# Designing a minibinder for a ricin B lectin domain-containing protein

The target was a ricin B lectin domain-containing protein from Streptosporangiaceae.

Target sequence: MKLRQKLLAGAALLALGTLVPINTANASPLAGCSPITPQWMNFANNTPVHSSYSGSSDVIGYISTPKIIEASCISTAGNQWWKFDMGARYAYVYDGYRIPL

Starting binder sequence: MSEKEKRRIRKRIEKRIEKIEKRLEKLKKEVEKEKLDKDDRKELKEILSMFEDAARVLKRVEMEEERFDEVERRLLEMIREFAKYLEEVKRRRR

Structure prediction before any mutation:
Amino acid sequence: MKLRQKLLAGAALLALGTLVPINTANASPLAGCSPITPQWMNFANNTPVHSSYSGSSDVIGYISTPKIIEASCISTAGNQWWKFDMGARYAYVYDGYRIPL
Amino acid sequence: MSEKEKRRIRKRIEKRIEKIEKRLEKLKKEVEKEKLDKDDRKELKEILSMFEDAARVLKRVEMEEERFDEVERRLLEMIREFAKYLEEVKRRRR
Repeated sequence: MKLRQKLLAGAALLALGTLVPINTANASPLAGCSPITPQWMNFANNTPVHSSYSGSSDVIGYISTPKIIEASCISTAGNQWWKFDMGARYAYVYDGYRIPL
Repeated sequence: MSEKEKRRIRKRIEKRIEKIEKRLEKLKKEVEKEKLDKDDRKELKEILSMFEDAARVLKRVEMEEERFDEVERRLLEMIREFAKYLEEVKRRRR
């Protein structure tokens, strides 16, 4: 097993947050963000991340590693976004780029 | 458990996380300083960023000290494996 895959598997097993089902089908009937227990999620290589949970918001970077998600955000259009700490600021990634860990 | 004891425990946990962050910063400087090819440097930086992300989140999450002991043990083990890998990469370039 390559080192990256070994470390990703170990990081995914860290108890940074209890496994809380993200499937809270009725967690947010309105647009906005709802905090979740932090958990790792993976996204396609070179996925754009935005300044807000909207496709029209600025692209502020690209990611190619799993990120620790801290909130579920629903756009005004009803689309699912994920909020994570990018270091200098929070960033938002569209659920359509999500892939398995 | 008293409020004083809870604060003492939280302070101990925060101090341990800071030690991890300092070690990660040292490794990051080493990766930046070493004469590595572009692909190796990129891979190493990506792995380090995941460790840094984990440390930042741990500072914000309330956790019982016993549970933190296990998380810390696993994180330190992975950091040790990273350091071994970095030494292997350095040997291949020299």

The structures and the effects of every sequence change were inferred from computer predictions, not measured.

Design 1. The binder variant with Asp40 to Leu, Ala54 to Pro and Arg67 to Met was dropped, as it was predicted to bind far worse than the start. Ala54, in the binder's second helix, had grazed target Leu14, Trp40 and Ile68, while Arg67 had brushed target Ala15 and Thr18. The variant could not be placed reliably. Proline disrupts helices, making it a plausible culprit among the three replacements.

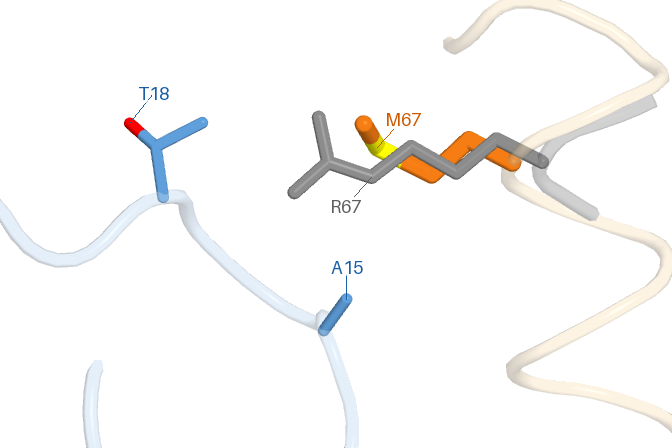
Binder Arg67 to Met, overlaid on the earlier pose near target Ala15 and Thr18, with the old side chain gray, the new one orange and target residues blue. Throughout, dashed lines are the polar contacts of just the one model drawn; the description keeps to bonds found in a majority of the models.

Design 2. Ile47 to Lys, Arg60 to Leu and Val61 to Gly in the binder strongly disfavored predicted binding. Ile47 had rested against target Arg4 and Leu7, and Arg60 had formed salt bridges with target Glu70 and Asp85. No dependable pose emerged, perhaps because the replacements put a positive charge beside a target arginine while removing one from an acidic patch.

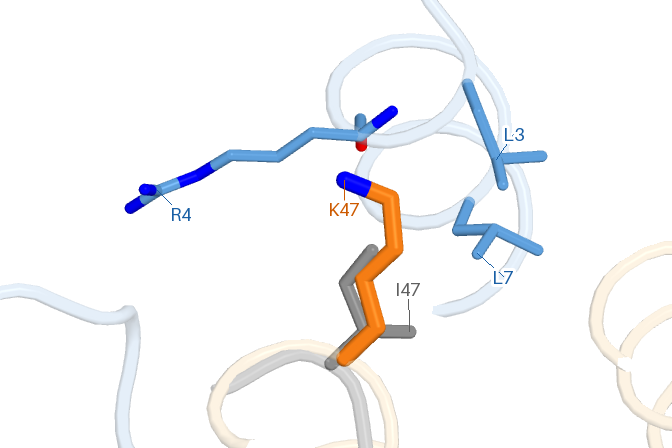
Binder Ile47 to Lys, overlaid on the earlier pose near target Leu3, Arg4 and Leu7.

Design 3. Built from the starting binder, the variant with Ser49 to Asp and Met78 to Arg was predicted to be weaker. Met78, in the third helix, had lain against target Leu7, Gly10, Ala11 and Leu14, whereas arginine only grazed Gly10, suggesting that a charge suited this greasy surface poorly. Asp49 found no steady partner, and binder Arg56 lost its packing against target Asp85.

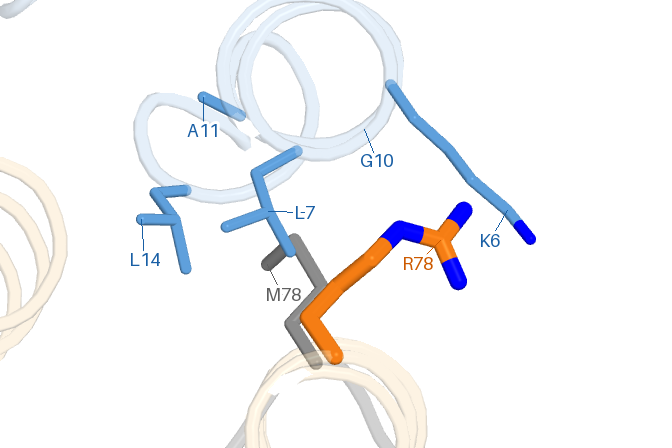
Binder Met78 to Arg beside target Leu7, Gly10, Ala11 and Leu14.

Design 4. Next came Glu43 to Gln and Arg56 to Met, and predicted affinity worsened sharply. Binder Glu43 had only skimmed target Arg4, but Arg56 had pressed against target Asp85 and Gly87 and formed a salt bridge with the aspartate. Methionine offers length without charge, which may be why the variant found no convincing placement.

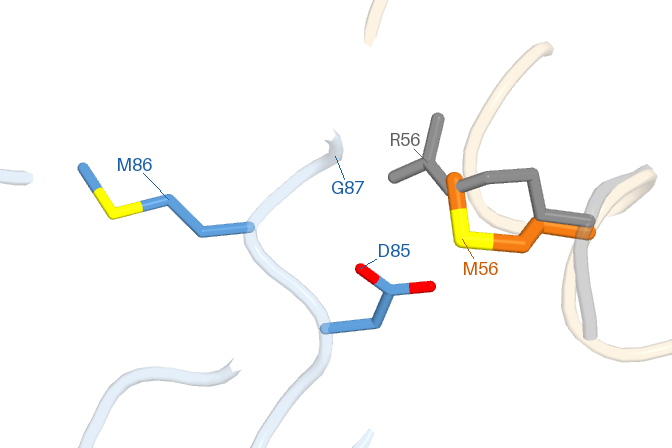
Binder Arg56 to Met, overlaid on the earlier pose near target Asp85, Met86 and Gly87.

Design 5. The variant with Glu46 to Asp and Ser49 to Glu was a keeper, predicted to bind better, and became the current lead. The pose shifted, and binder position 46 gave up its salt bridge with target Arg4 while staying against target Thr65. Ser49 had scarcely touched the target, but Glu49 formed a salt bridge with target Lys67, already a partner of binder Asp53. The new pairing may have outweighed the lost one, though neither replacement was tested alone.

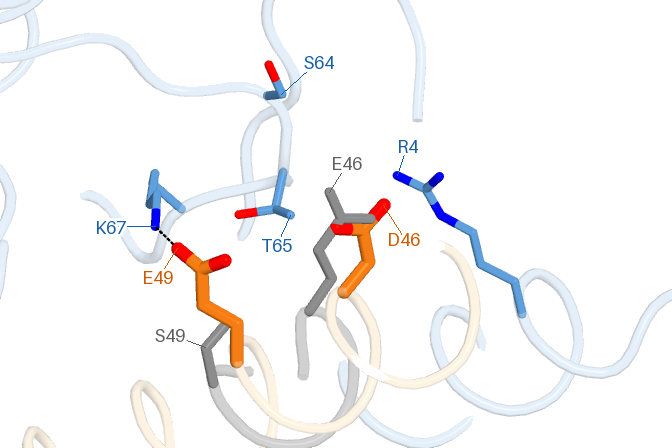
Binder Glu46 to Asp and Ser49 to Glu beside target Arg4, Thr65 and Lys67.

Design 6. Arg56 to Asn and Leu75 to Val in the binder heavily disfavored modelled binding compared with the current lead. Short, neutral asparagine kept none of arginine's contacts with target Asp85 and Gly87. Binder Val75 and Met63 gained packing against target Leu14 and Thr18, respectively, but apparently did not compensate.

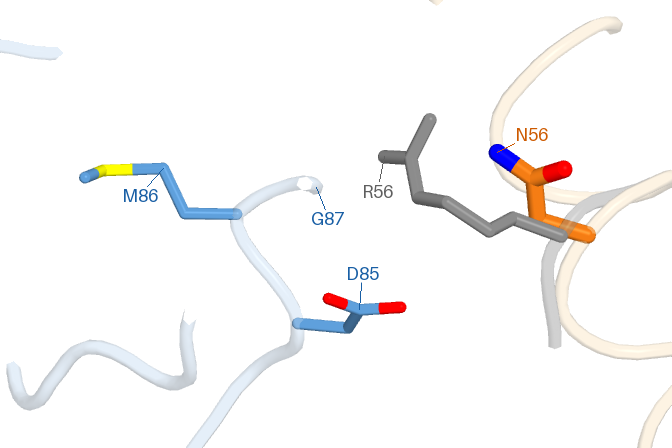
Binder Arg56 to Asn beside target Asp85, Met86 and Gly87.

Design 7. Made from the current lead, the variant with Asp53 to Tyr and Arg56 to His was predicted to be a far weaker binder. The old side chains had formed salt bridges with target Lys67 and Asp85, respectively. Exchanging both for largely uncharged rings probably broke that charge matching, although the pose was too uncertain to show new contacts.

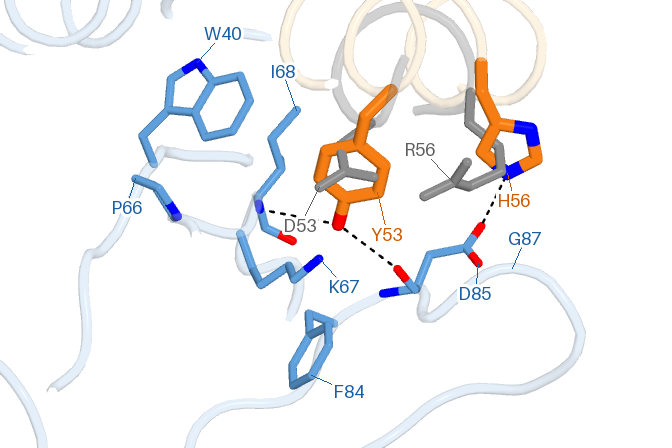
Binder Asp53 to Tyr and Arg56 to His with target Trp40, Lys67, Asp85 and Gly87.

Design 8. With Ala54 to Gly and Leu58 to Trp, computed affinity fell steeply. Binder position 54 lost its light touch on target Trp40, while position 58 went from grazing target Leu16 to leaning on Leu14. The pose shifted, adding a salt bridge between binder Glu43 and target Arg4. These contacts did not explain the decline, though glycine may have destabilized the helix.

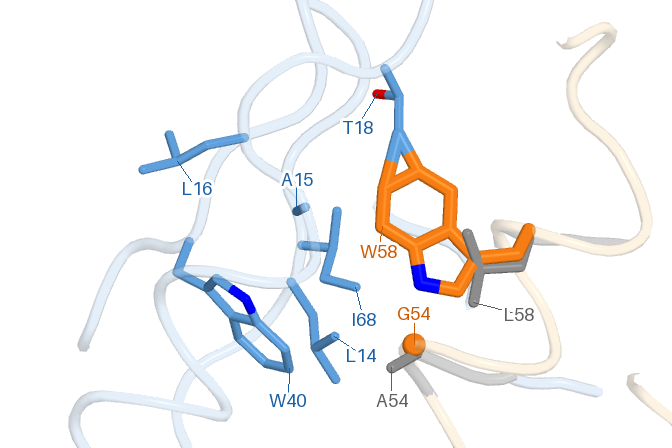
Binder Leu58 to Trp and Ala54 to Gly beside target Leu14, Leu16, Trp40 and Ile68.

Design 9. The variant with Ala54 to Leu and Arg56 to Ser was discarded, with far worse predicted binding. Leucine turned a glancing contact with target Ile68 into real packing, and binder Glu81 gained a salt bridge with target Lys6. Serine, however, hardly reached target Asp85, so losing the arginine may have masked any benefit at position 54.

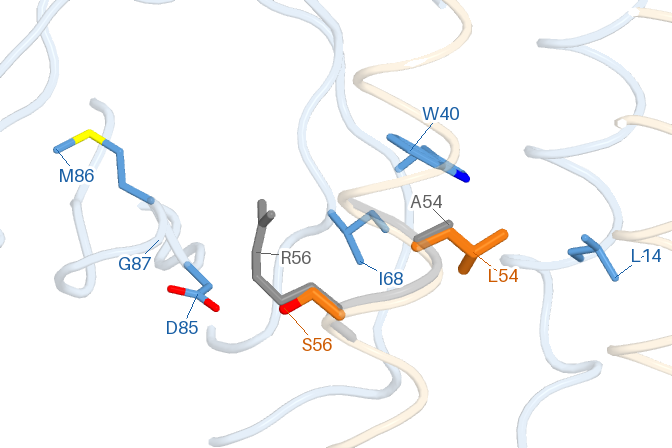
Binder Arg56 to Ser and Ala54 to Leu beside target Trp40, Ile68, Asp85 and Gly87.

Design 10. Ile47 to Leu, Asp53 to Asn and Arg74 to Ile in the binder strongly disfavored predicted binding. Position 47 moved from target Leu3 to Arg4, and position 74 lost its faint contacts. Asn53 packed against target Ile68 and hydrogen bonded to its backbone, but the salt bridge with target Lys67 was gone. A neutral amide may have been a poor substitute for the acid.

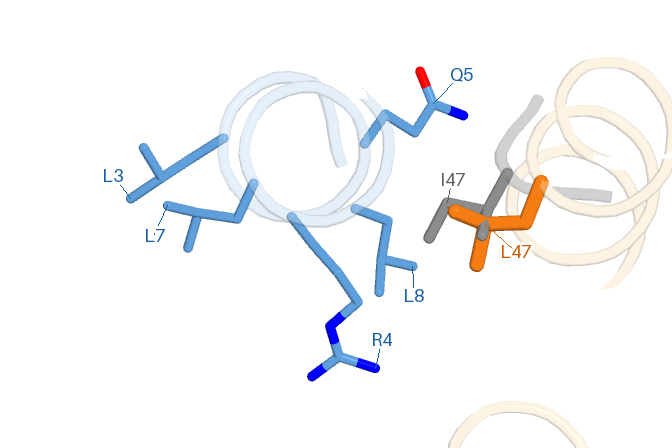
Binder Ile47 to Leu beside target Leu3, Arg4, Leu7 and Leu8.

Design 11. Glu49 to Arg and Arg60 to Ile, introduced into the current lead, gave a binder expected to be much weaker. Glu49 had paired with target Lys67, while Arg60 had bridged target Glu70 and Asp85 and hydrogen bonded to target Tyr90. No reliable pose remained, plausibly because one complementary charge was reversed and the other erased.

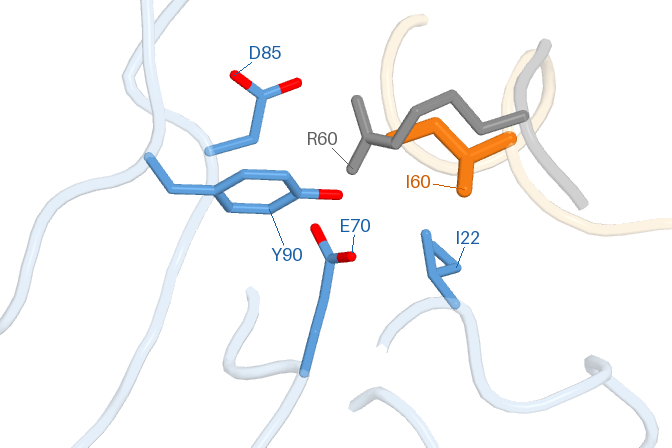
Binder Arg60 to Ile, overlaid on the earlier pose near target Glu70, Asp85 and Tyr90.

Design 12. Next were Arg60 to Glu and Arg67 to His, and modelled affinity worsened greatly. Binder Arg67 had only brushed target Leu16 and Thr18, making position 60 the likelier cause. A glutamate there would probably repel target Glu70 and Asp85, the acids that arginine had paired with, but the variant could not be positioned with confidence.

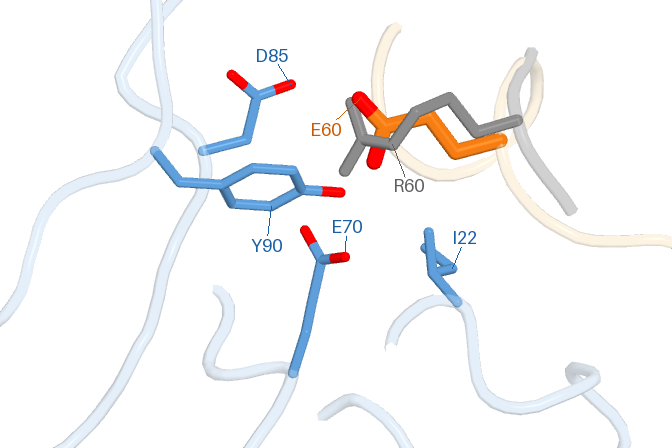
Binder Arg60 to Glu, overlaid on the earlier pose near target Glu70, Asp85 and Tyr90.

Design 13. The variant with Asp46 to Val and Glu49 to Lys was dropped for far worse predicted binding. Binder Asp46 had sat against target Thr65, and Glu49 had paired with target Lys67. The new pose was uncertain, but setting one lysine opposite another likely turned attraction into repulsion.

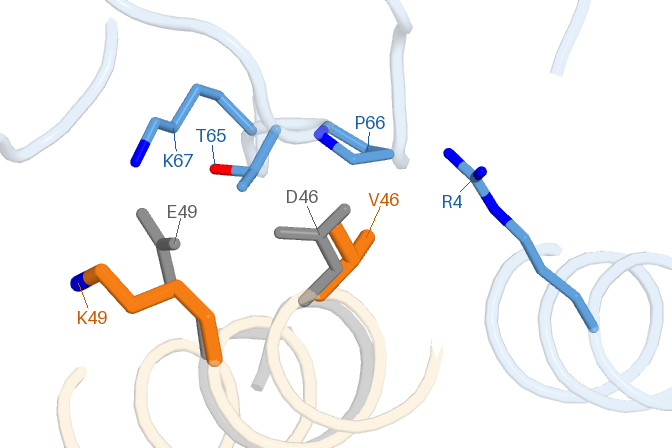
Binder Asp46 to Val and Glu49 to Lys with target Arg4, Thr65, Pro66 and Lys67.

Design 14. Val57 to Phe, Val61 to Ile and Met78 to Leu in the binder favored predicted binding, and all three entered the current lead. Val57 had packed only against target Ile68, but in a shifted pose the larger ring also reached target Thr18, Pro38 and Glu70. Position 61 moved from target Ile22 to Thr18, position 78 traded target Ala11 for Lys6 while keeping Leu7, and binder Glu81 formed a salt bridge with that lysine. The ring's broader coverage plausibly helped, though its share could not be separated.

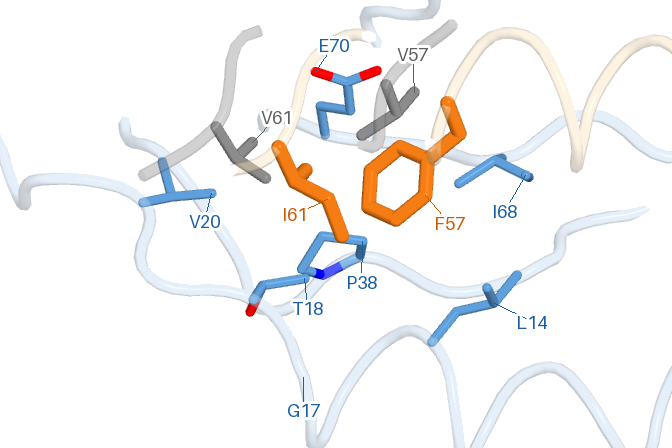
Binder Val57 to Phe and Val61 to Ile beside target Thr18, Pro38, Ile68 and Glu70.

Design 15. Built from the current lead, the variant with Phe57 to Glu and Arg74 to Met was predicted to be far weaker. Binder Phe57 had covered target Thr18, Pro38, Ile68 and Glu70, and Arg74 had rested on target Leu13. No trustworthy pose was found. Glutamate was probably a poor match for a partly nonpolar patch that already held an acid.

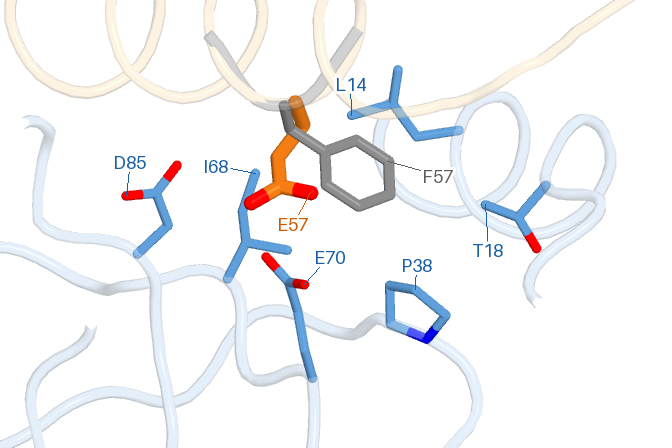
Binder Phe57 to Glu, overlaid on the earlier pose near target Thr18, Pro38, Ile68 and Glu70.

Design 16. With Ala54 to Ile and Arg67 to Lys, predicted affinity improved, and this design became the current lead. Isoleucine settled against target Trp40, which alanine had only grazed, while binder Lys67 made no steady contact. Better hydrophobic filling at position 54 seemed the likelier contributor. The gain came even though binder Arg56 exchanged its salt bridge with target Asp85 for packing, and binder Leu78 lost its packing against target Leu7.

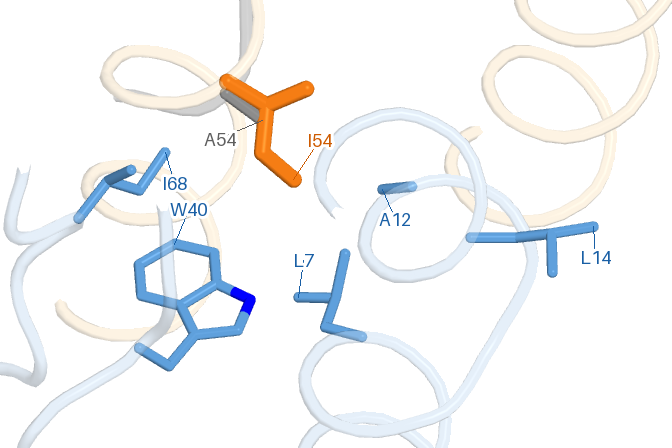
Binder Ala54 to Ile beside target Leu14, Trp40 and Ile68.

Design 17. The variant with Glu43 to Gly, Glu49 to Asp and Phe57 to Ile was set aside, as it was predicted to bind far worse. Ile57 kept the ring's partners, target Pro38, Ile68 and Glu70, but Asp49 lost both target Thr65 and the salt bridge with target Lys67. As in design 3, aspartate seemed too short to reach. Gly43, which merely skimmed target Arg4, may also have loosened the binder's helix.

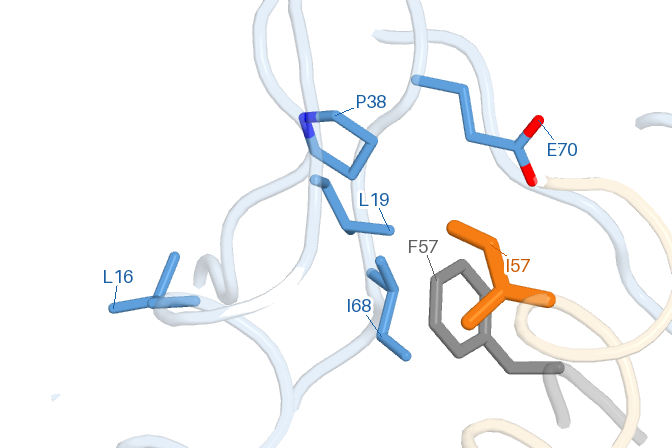
Binder Phe57 to Ile beside target Pro38, Ile68 and Glu70.

Design 18. Arg60 to His and Glu81 to Arg in the binder strongly disfavored computed binding. In a shifted pose, histidine made hydrogen bonds in place of the salt bridges with target Glu70 and Asp85, and lost target Tyr90. Arg81 no longer engaged target Lys6, and binder Leu78 and Phe82 lost their packing on the same target helix. New contacts from binder Ile61 and Tyr85 apparently could not offset these losses.

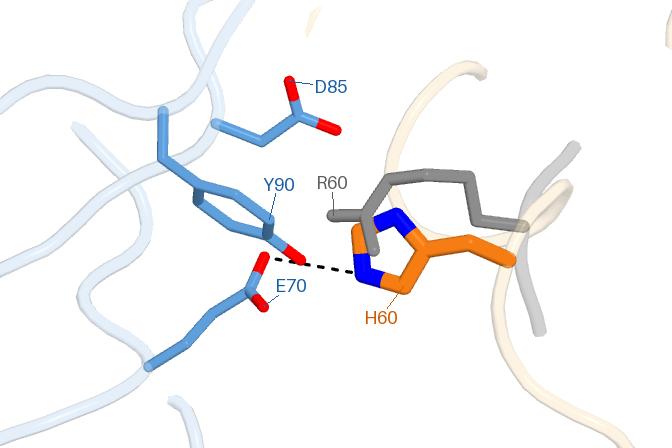
Binder Arg60 to His beside target Glu70, Asp85 and Tyr90.

Design 16 was the best overall and was predicted to bind far better than the start, with a confidently modelled interface. It carried Glu46 to Asp, Ser49 to Glu, Ala54 to Ile, Val57 to Phe, Val61 to Ile, Arg67 to Lys and Met78 to Leu.

Final binder sequence: MSEKEKRRIRKRIEKRIEKIEKRLEKLKKEVEKEKLDKDDRKELKDILEMFEDIARFLKRIEMEEEKFDEVERRLLELIREFAKYLEEVKRRRR

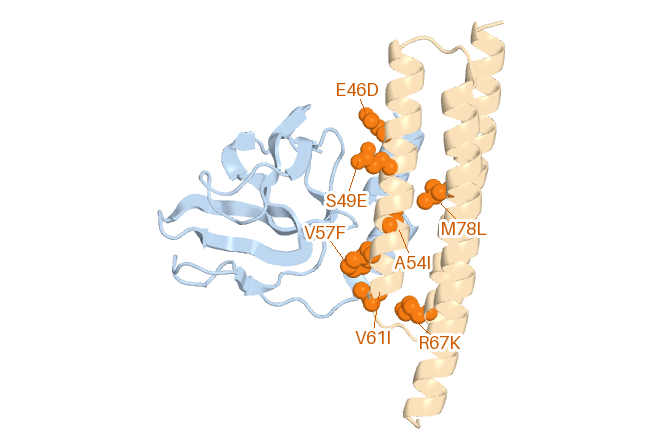
The whole final complex, with the target pale blue, the binder pale orange and side chains that differ from the start as orange spheres.

For this target, the predictions favored a binder whose second helix had a hydrophobic center flanked by matching charges, although every lesson came from combined replacements. In the center, binder Met50 lay against target Leu7, Leu8, Trp40 and Pro66, Ile54 met target Trp40, and Phe57 covered target Pro38 and Ile68. On one side, binder Glu49 and Asp53 paired with target Lys67, and Asp46 rested on target Thr65. On the other, binder Arg56 lay against target Asp85 and Gly87, while Arg60 engaged target Glu70, Asp85 and Tyr90. Along the target's helix, Leu3, Lys6 and Leu7 were met by the binder's nonpolar Ile47, Phe51, Leu78 and Phe82, with binder Glu81 supplying an acid for the lysine.

The predictions disfavored designs that replaced binder Arg56 or Arg60, removed the acid at 53 or 81, shortened or reversed the acid at 49, put a charge at 47, 57 or 78, or introduced proline or glycine into the second helix.